# An antibody Fv against a YybH family protein

The starting design was an antibody Fv modelled against a YybH family protein from Actinomycetes. Every structure and effect described here was computed rather than measured.

Target sequence: MLDTVYEPEAVFVRRDGVRVSGAERRAANAGILALGRPIEVTPRQVHVAGDLALLIVDWSIEGHLAATATDVAKRGEDGLWRYVIDNPFGIDAP

Starting design: VH: QVQLLESGGKLVKPGGSLRLSCAASGFTFSDSYMIWIRQAPGKGLEWISYISKSGKTIIYADSLMGRFTISRDNAKNSLYLQMNSLRTEDTAVYYCARRQDIRINSPGENDDAFHWGQGTLVTVSS VL: DIVMTQSPLSLPVTPGEPASISCRSSQSLLNPLGVSFLEWYLQKPGQSPQLLIYLASNRASGVPDRFSGSGSGTDFTLKISRVEAEDAGVYYCMQSLGYPLTFGGGTKVEIK

A model of the two together, with the target as the first chain:
Amino acid sequence: MLDTVYEPEAVFVRRDGVRVSGAERRAANAGILALGRPIEVTPRQVHVAGDLALLIVDWSIEGHLAATATDVAKRGEDGLWRYVIDNPFGIDAP
Amino acid sequence: QVQLLESGGKLVKPGGSLRLSCAASGFTFSDSYMIWIRQAPGKGLEWISYISKSGKTIIYADSLMGRFTISRDNAKNSLYLQMNSLRTEDTAVYYCARRQDIRINSPGENDDAFHWGQGTLVTVSS
Amino acid sequence: DIVMTQSPLSLPVTPGEPASISCRSSQSLLNPLGVSFLEWYLQKPGQSPQLLIYLASNRASGVPDRFSGSGSGTDFTLKISRVEAEDAGVYYCMQSLGYPLTFGGGTKVEIK
């Protein structure tokens, strides 16, 4: 599993269309890890424009779900990339 | 074309042993999770066991009480169920089934990921 | 274990009429991504079960659009808008959120 770092106001898009951030986003991420199932992440495409990146990422949770995410990352003044949008269902999000 | 073919079901006396096989074709067997499900005559469906792609994670229904062993041979595209200490309540049609991660972004193209075999009948009777 | 309760147990239906089957789980089937892990199967006489609906509302490939699934969390419904003769059989719901995988008791649909 690739480790990810999030901006404080990063948005996570749920399958039901609800967008969560902050504590709710962290709880959702923790819940995924608590499944205790191997998670695989395979970058398919990375498109960079200045300090913004669009990421097309295949992911799977063993025996559970798989999808292709469309994520947005931003490079900070410290040179580190952080997620601002985590959209795990990509074009199939509601 | 995804195919799963169970074999080995027969009449066995209580206390006996039996090994079921499930031959897979038409898909990459080593990329699939496999399960066994049984159905007693005229009854509903009961999940029995799960095995991960590599065979390293195995889960059994508590009702089996340690009497059954699931295994797989990825080189032979085969799934197995070793059944020991058989009881009359084990009489059922046994199905193997393929499961894959549900692929959200490809609706309809990979629905074979939930494919069941035709079943094999095990009868435990004196 | 997550208990799945189906109703009705038997459902006689006149051809062309709608049918509705209920499935309730003893605990929520929602995962942290907001996805409900509920499947519907049809077992026609003499056949193995075949998938109709996955993730509560998605029709499997080749399943006619007269079948629809709905619900989230603990309460789920399978509807057949106009029942046809080939729809006869036993319908099962199944939760796939966690192990042990568990099935409802089945609903026998009979065409009159």

Numbering runs sequentially along each chain. The prefixes H: and L: mark the antibody's heavy and light chains, and residues without a prefix belong to the target.

CDR-H3 lay along the target strand from H64 to T68, where H:I102 and H:I104 made backbone hydrogen bonds with A66. Nearby, H:Y33 of CDR-H1 rested on the E62–G63 loop. CDR-L1 reached from H64 across a hydrophobic patch to the helix bearing A28, G31 and I32. Each variant was built on the current lead, initially this design.

## L:L33P

L:L33, in CDR-L1, packed against F12, I32, W59 and F89 and shared a backbone hydrogen bond with R15. Computed against the current lead, proline was negative for binding. No reliable pose emerged. Proline has a shorter reach and no backbone NH, either of which could have mattered.

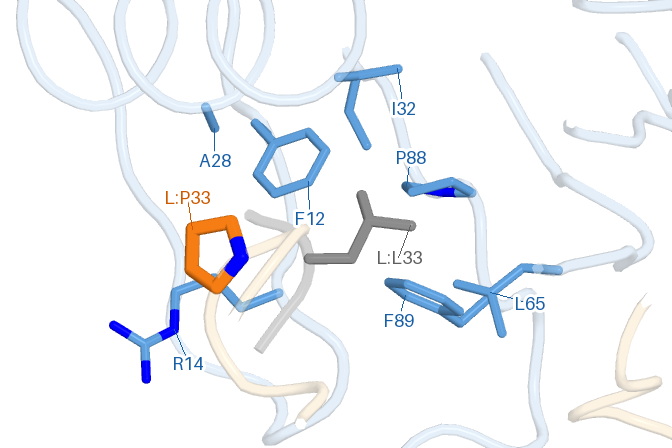
L:L33P near F12, I32 and F89, with the old side chain gray, the new one orange and target residues blue. Only one of the repeated predictions is pictured each time, with dashes for its possible hydrogen bonds; the description keeps to bonds found in a majority of the models.

## H:Y33H

H:Y33 lay against E62 and G63 and hydrogen-bonded to the G63 backbone. Scoring histidine suggested essentially unchanged binding, so the lead stood. The smaller ring touched only E62, which H:D101 now also reached. The bond from tyrosine to G63 appeared dispensable.

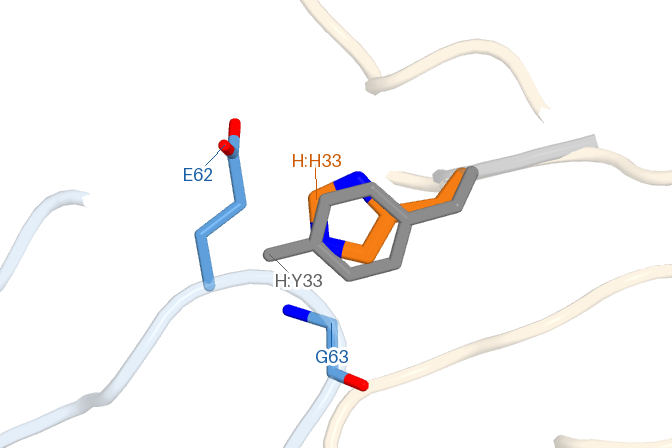
H:Y33H beside E62 and G63.

## L:L33I

Isoleucine replaced the leucine contacting F12, I32, W59 and F89. The variant was expected to fall far short of the current lead in binding, and its placement was uncertain. Since the two residues are isomers, the patch probably demanded a particular shape as well as hydrophobicity.

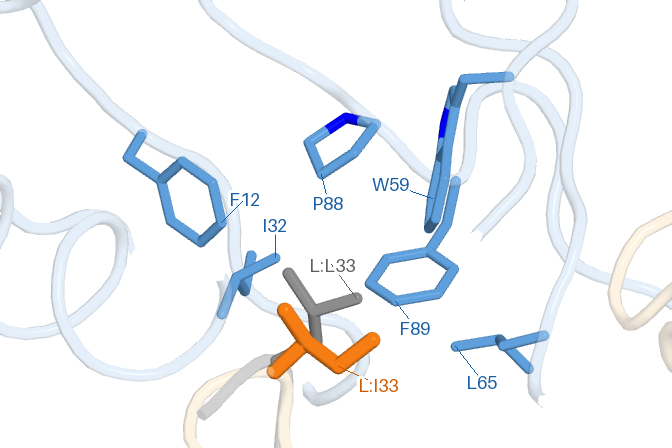
L:L33I among F12, I32, W59 and F89.

## H:K53S and L:P32I

H:K53, in CDR-H2, had no consistent target contact, while L:P32 sat against A28, G31 and I32. The computed effect of the pair was strongly negative for binding. The model gave no dependable arrangement, and this variant could not separate the two replacements.

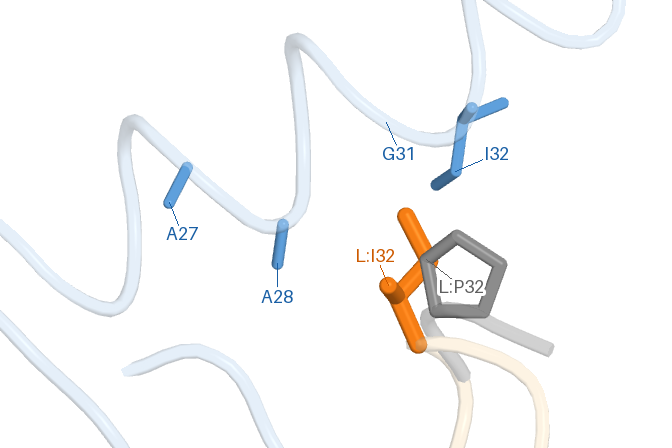
L:P32I near A28, G31 and I32.

## L:L33N

Asparagine put an amide where leucine had met F12, I32, W59 and F89. Scoring suggested much poorer binding, with no credible pose. Burying a polar group among these nonpolar side chains would probably sacrifice hydration with little in return.

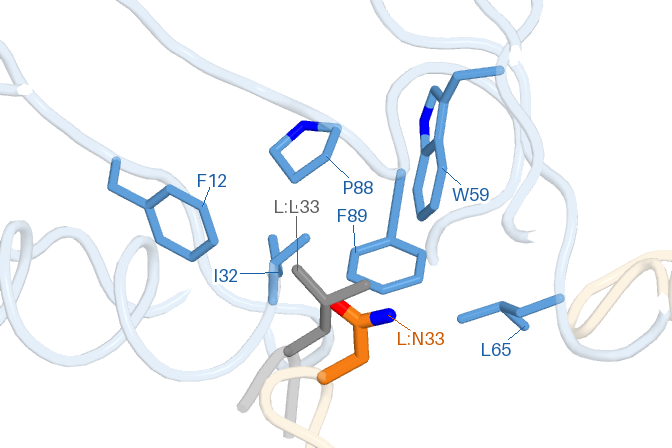
L:L33N among F12, I32, W59 and F89.

## H:D101E

H:D101, in CDR-H3, hydrogen-bonded to the backbone of G63 and H64 and touched L65. Given glutamate, the variant was expected to bind better, and it became the current lead. H:E101 kept the G63 bond and packed along E62 through L65, while H:I102 gained a backbone bond with H64. The extra methylene seemingly let the loop pair more fully with the target strand.

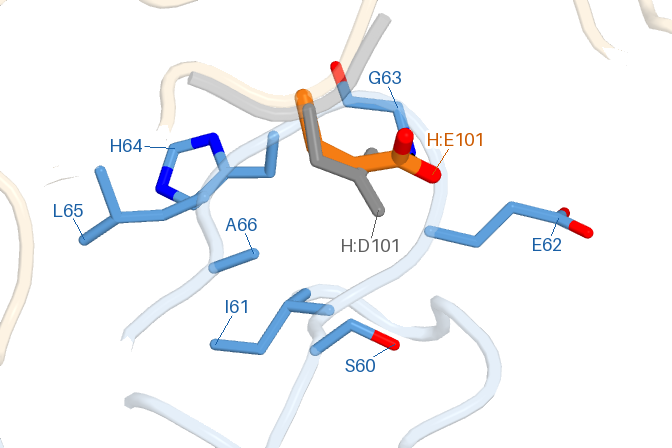
H:D101E alongside E62, G63, H64 and L65.

## H:I104V, H:N105I and L:V35I

H:I104 packed on L65, A67 and F89, H:N105 hydrogen-bonded to D92 and the T68 backbone, and L:V35 touched R15 and F89. Together, the replacements were computed to be strongly negative for binding. H:V104 traded A67 for R15 and L:I35 added L65, but H:I105 merely grazed D92. Losing the asparagine's hydrogen bonds was a plausible cause, though not an isolated one.

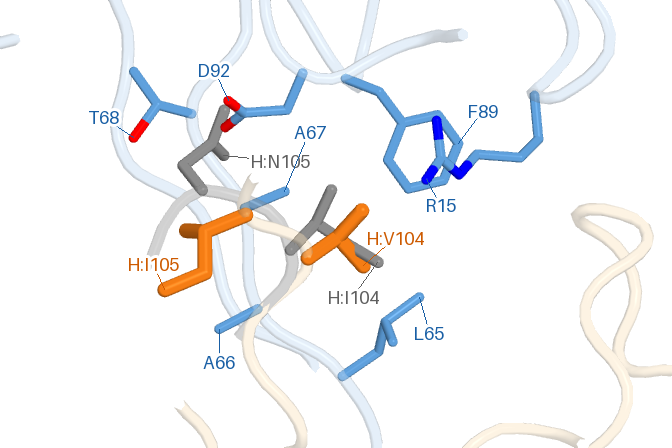
H:I104V and H:N105I near L65, A67, T68 and D92.

## L:L33Y and L:V35R

L:L33 occupied the hydrophobic patch, and L:V35 leaned on R15 and F89. Scoring the pair pointed to much poorer binding, and the complex could not be modelled with confidence. Tyrosine may have crowded the patch, or arginine may have been repelled by R15.

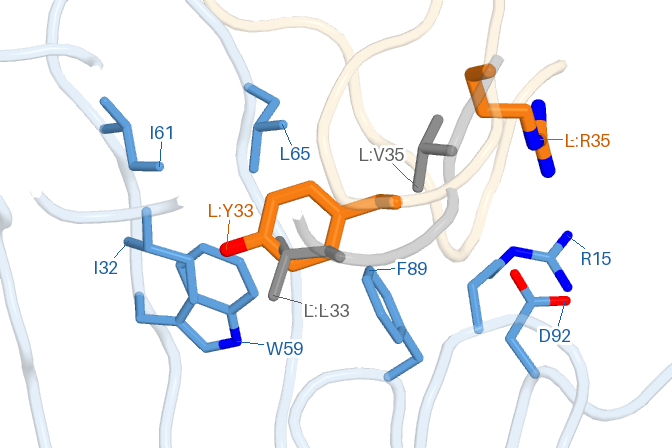
L:L33Y and L:V35R near R15, W59 and F89.

## L:F37Y

L:F37, in CDR-L1, covered H64 and L65. With a hydroxyl added, the variant was expected to bind less well than the current lead. Tyrosine retained only H64. L:L33 gained P88 and the L:L97 backbone bonded to H64, but L:N31 lost its own bond to that histidine. This rearrangement around H64 may have been the cost.

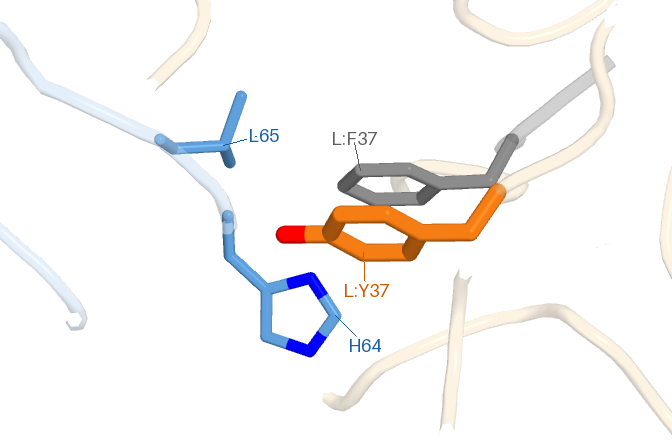
L:F37Y beside H64 and L65.

## H:Y33K

Lysine replaced the tyrosine that touched E62 and bonded to G63. The computed effect on binding was flat, and the lead stayed. H:K33 contacted only E62, while L:Y99 picked up R37. A positive charge beside the glutamate brought no evident benefit, perhaps because water screened it.

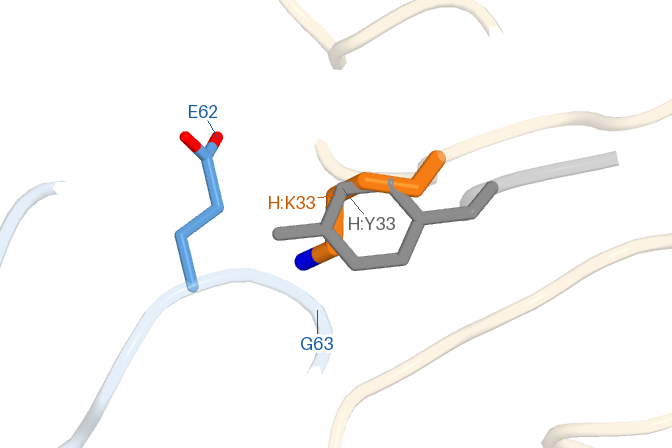
H:Y33K next to E62 and G63.

## H:Y33H, H:I104Y and L:S36M

H:Y33 met E62 and G63, H:I104 met L65, A67 and F89, and L:S36 had no lasting target contact. Scoring suggested better binding, and all three replacements entered the current lead.

H:Y104 packed against R15, L65 and F89 and kept the backbone bond with A66. H:H33 touched only E62, which gained hydrogen bonds from H:Y50 and H:T57. H:N105 exchanged its bonds to D92 and the T68 backbone for one to the T68 side chain, and L:M36 stayed off the target. An aromatic ring could suit the space by R15 and F89, but no single replacement could be credited.

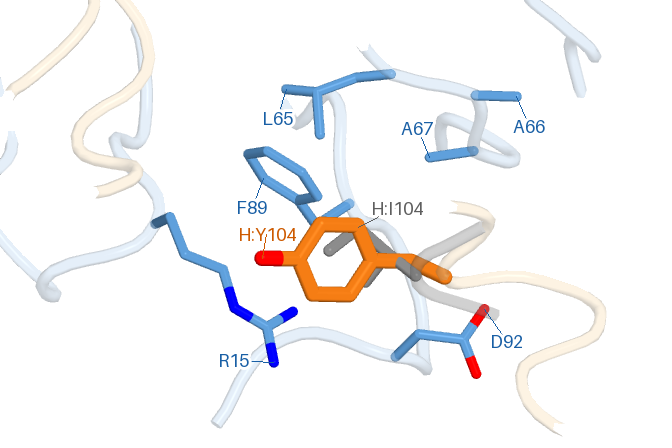
H:I104Y among R15, L65, A67 and F89.

## H:I102V and L:L33I

H:I102 packed on L65 and paired with the backbone of H64 and A66, while L:L33 contacted F12, I32, W59, P88 and F89. Given both replacements, the variant was expected to trail the current lead in binding.

Valine kept the backbone bonds but lost L65. L:I33 gave up W59, P88 and F89 and gained A28, as its neighbours shifted along the helix. The H:T57–E62 and L:N31–H64 bonds also disappeared. Shallower packing at position 33 fitted the earlier isoleucine result, although valine may have contributed.

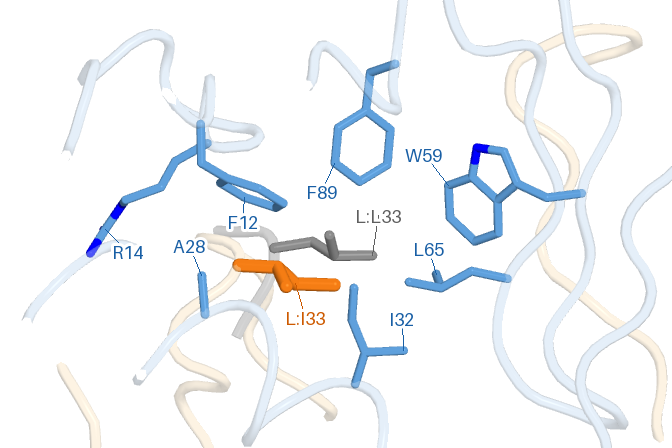
L:L33I near F12, A28, I32 and W59.

## L:N31D and L:F37Q

L:N31 hydrogen-bonded to H64, and L:F37 packed on H64 and L65. The pair was computed to be positive for binding, and this variant became the current lead. L:D31 kept the bond and also packed on H64, while L:Q37 touched H64 alone. A carboxylate is a good partner for a histidine NH and may have helped, but neither replacement was tested separately. Contact between position 37 and L65 appeared unnecessary.

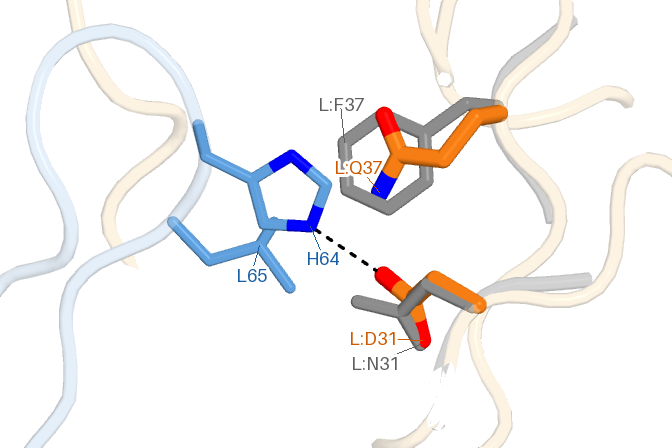
L:N31D and L:F37Q around H64 and L65.

## H:Y104L, L:D31Q and L:P32Y

In this lead, H:Y104 contacted R15, L65, A67 and F89, L:D31 bonded to H64, and L:P32 rested on G31 and I32. Scoring indicated much poorer binding. H:L104 kept its backbone bond but packed only on F89. L:Q31 still bonded to H64, L:Y32 swapped I32 for A28, and H:N105 regained its bonds to D92 and the T68 backbone. Thinner packing at 104 and the loss of proline were both plausible causes.

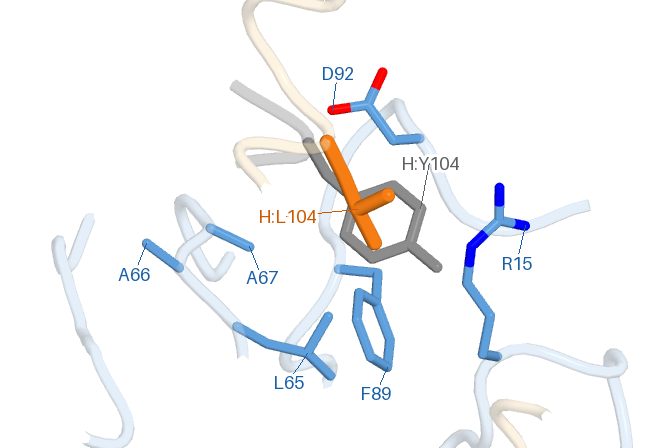
H:Y104L near R15, L65, A67 and F89.

## H:I102R and L:L33M

H:I102 rested on L65, and L:L33 filled the patch from F12 to F89. With these replacements, the variant was expected to fall short of the current lead in binding. Arginine preserved the backbone bonds but lost L65, and H:N105 lost its T68 bond. Methionine left P88 yet reached I61 and L65. Its broader contact either failed to offset the arginine or carried a cost of its own, perhaps from ordering a flexible chain.

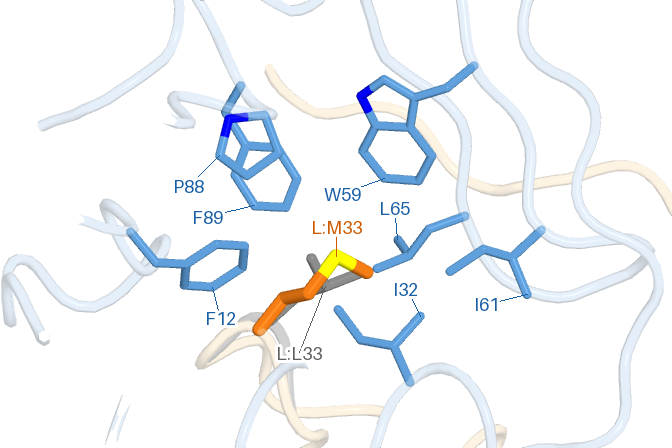
L:L33M among F12, W59, I61, L65 and F89.

## L:P32I

The proline against G31 and I32 was now replaced alone. The computed effect was strongly negative for binding. Isoleucine kept both contacts and added A28, while L:L33 lost P88. These small shifts hardly explained so large a drop. Proline may have held the loop in shape for its neighbouring leucine.

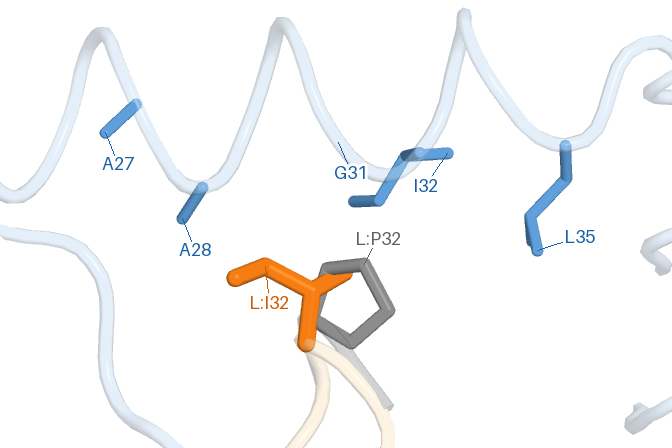
L:P32I against A28, G31 and I32.

## H:N105T

H:N105 touched A67 and hydrogen-bonded to its backbone and to T68. Scoring threonine suggested poorer binding. It packed on both residues but bonded to neither, probably because its shorter side chain could not stand in for the amide.

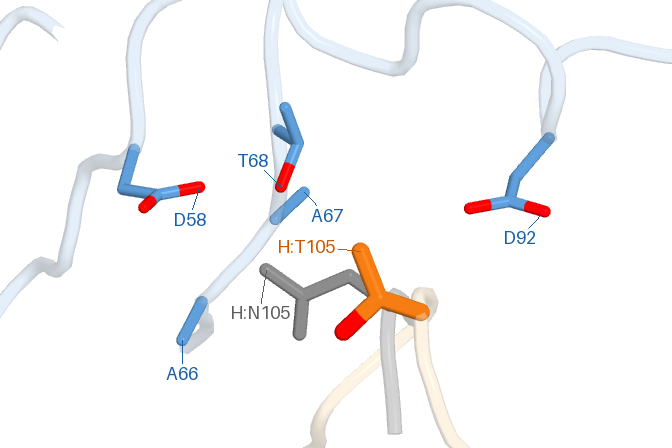
H:N105T beside A67 and T68.

## L:L33D, L:G34A and L:G98K

L:L33 sat in the hydrophobic patch, L:G34 brushed R14, R15 and D16, and L:G98, in CDR-L3, skimmed R37. Given all three replacements, the variant was expected to bind far less well than the current lead. No trustworthy pose resulted. A carboxylate in the nonpolar patch was a likely liability, though either glycine replacement could have added to it.

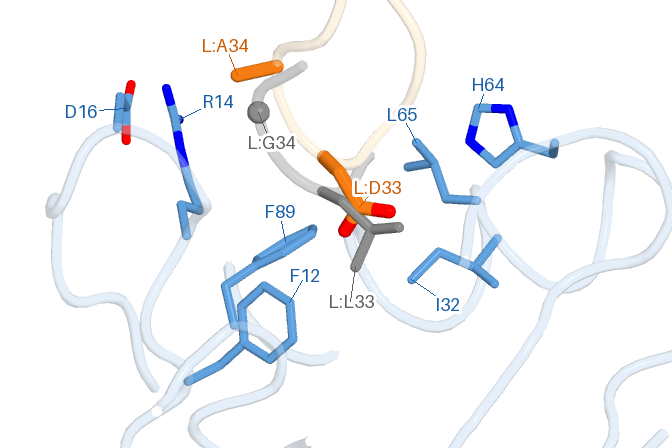
L:L33D and L:G34A near F12, R14, D16 and F89.

## The final design

The best design carried H:Y33H, H:D101E, H:I104Y, L:N31D, L:S36M and L:F37Q. It was predicted to bind far better than the start, with a confidently modelled interface.

Final design: VH: QVQLLESGGKLVKPGGSLRLSCAASGFTFSDSHMIWIRQAPGKGLEWISYISKSGKTIIYADSLMGRFTISRDNAKNSLYLQMNSLRTEDTAVYYCARRQEIRYNSPGENDDAFHWGQGTLVTVSS VL: DIVMTQSPLSLPVTPGEPASISCRSSQSLLDPLGVMQLEWYLQKPGQSPQLLIYLASNRASGVPDRFSGSGSGTDFTLKISRVEAEDAGVYYCMQSLGYPLTFGGGTKVEIK

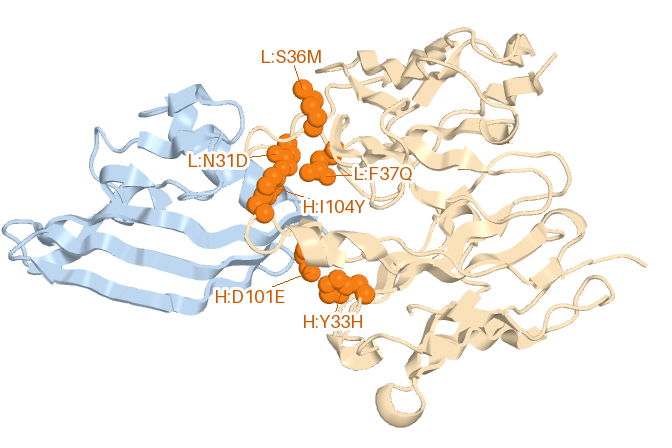
The final complex, with the target pale blue, the binder pale orange and side chains that differ from the start as orange spheres.

## What the target wants from a binder

The predictions favored leucine at L:33 for the patch of F12, I32, W59 and F89, preceded by proline at L:32. Every variant that altered either residue fared worse.

Along the target strand, they favored backbone pairing with H64 and A66, glutamate at H:101 and the hydrogen-bonding amide of H:N105. Isoleucine at H:102 and tyrosine at H:104 supplied nonpolar cover for L65, and the polar pair L:D31 and L:Q37 suited H64, although these preferences rested on combined replacements. H:33 was tolerant, accepting tyrosine, histidine or lysine.

The predictions argued against polar, beta-branched or proline residues at L:33, tyrosine at L:37, and side chains at H:105 that gave up its hydrogen bonds.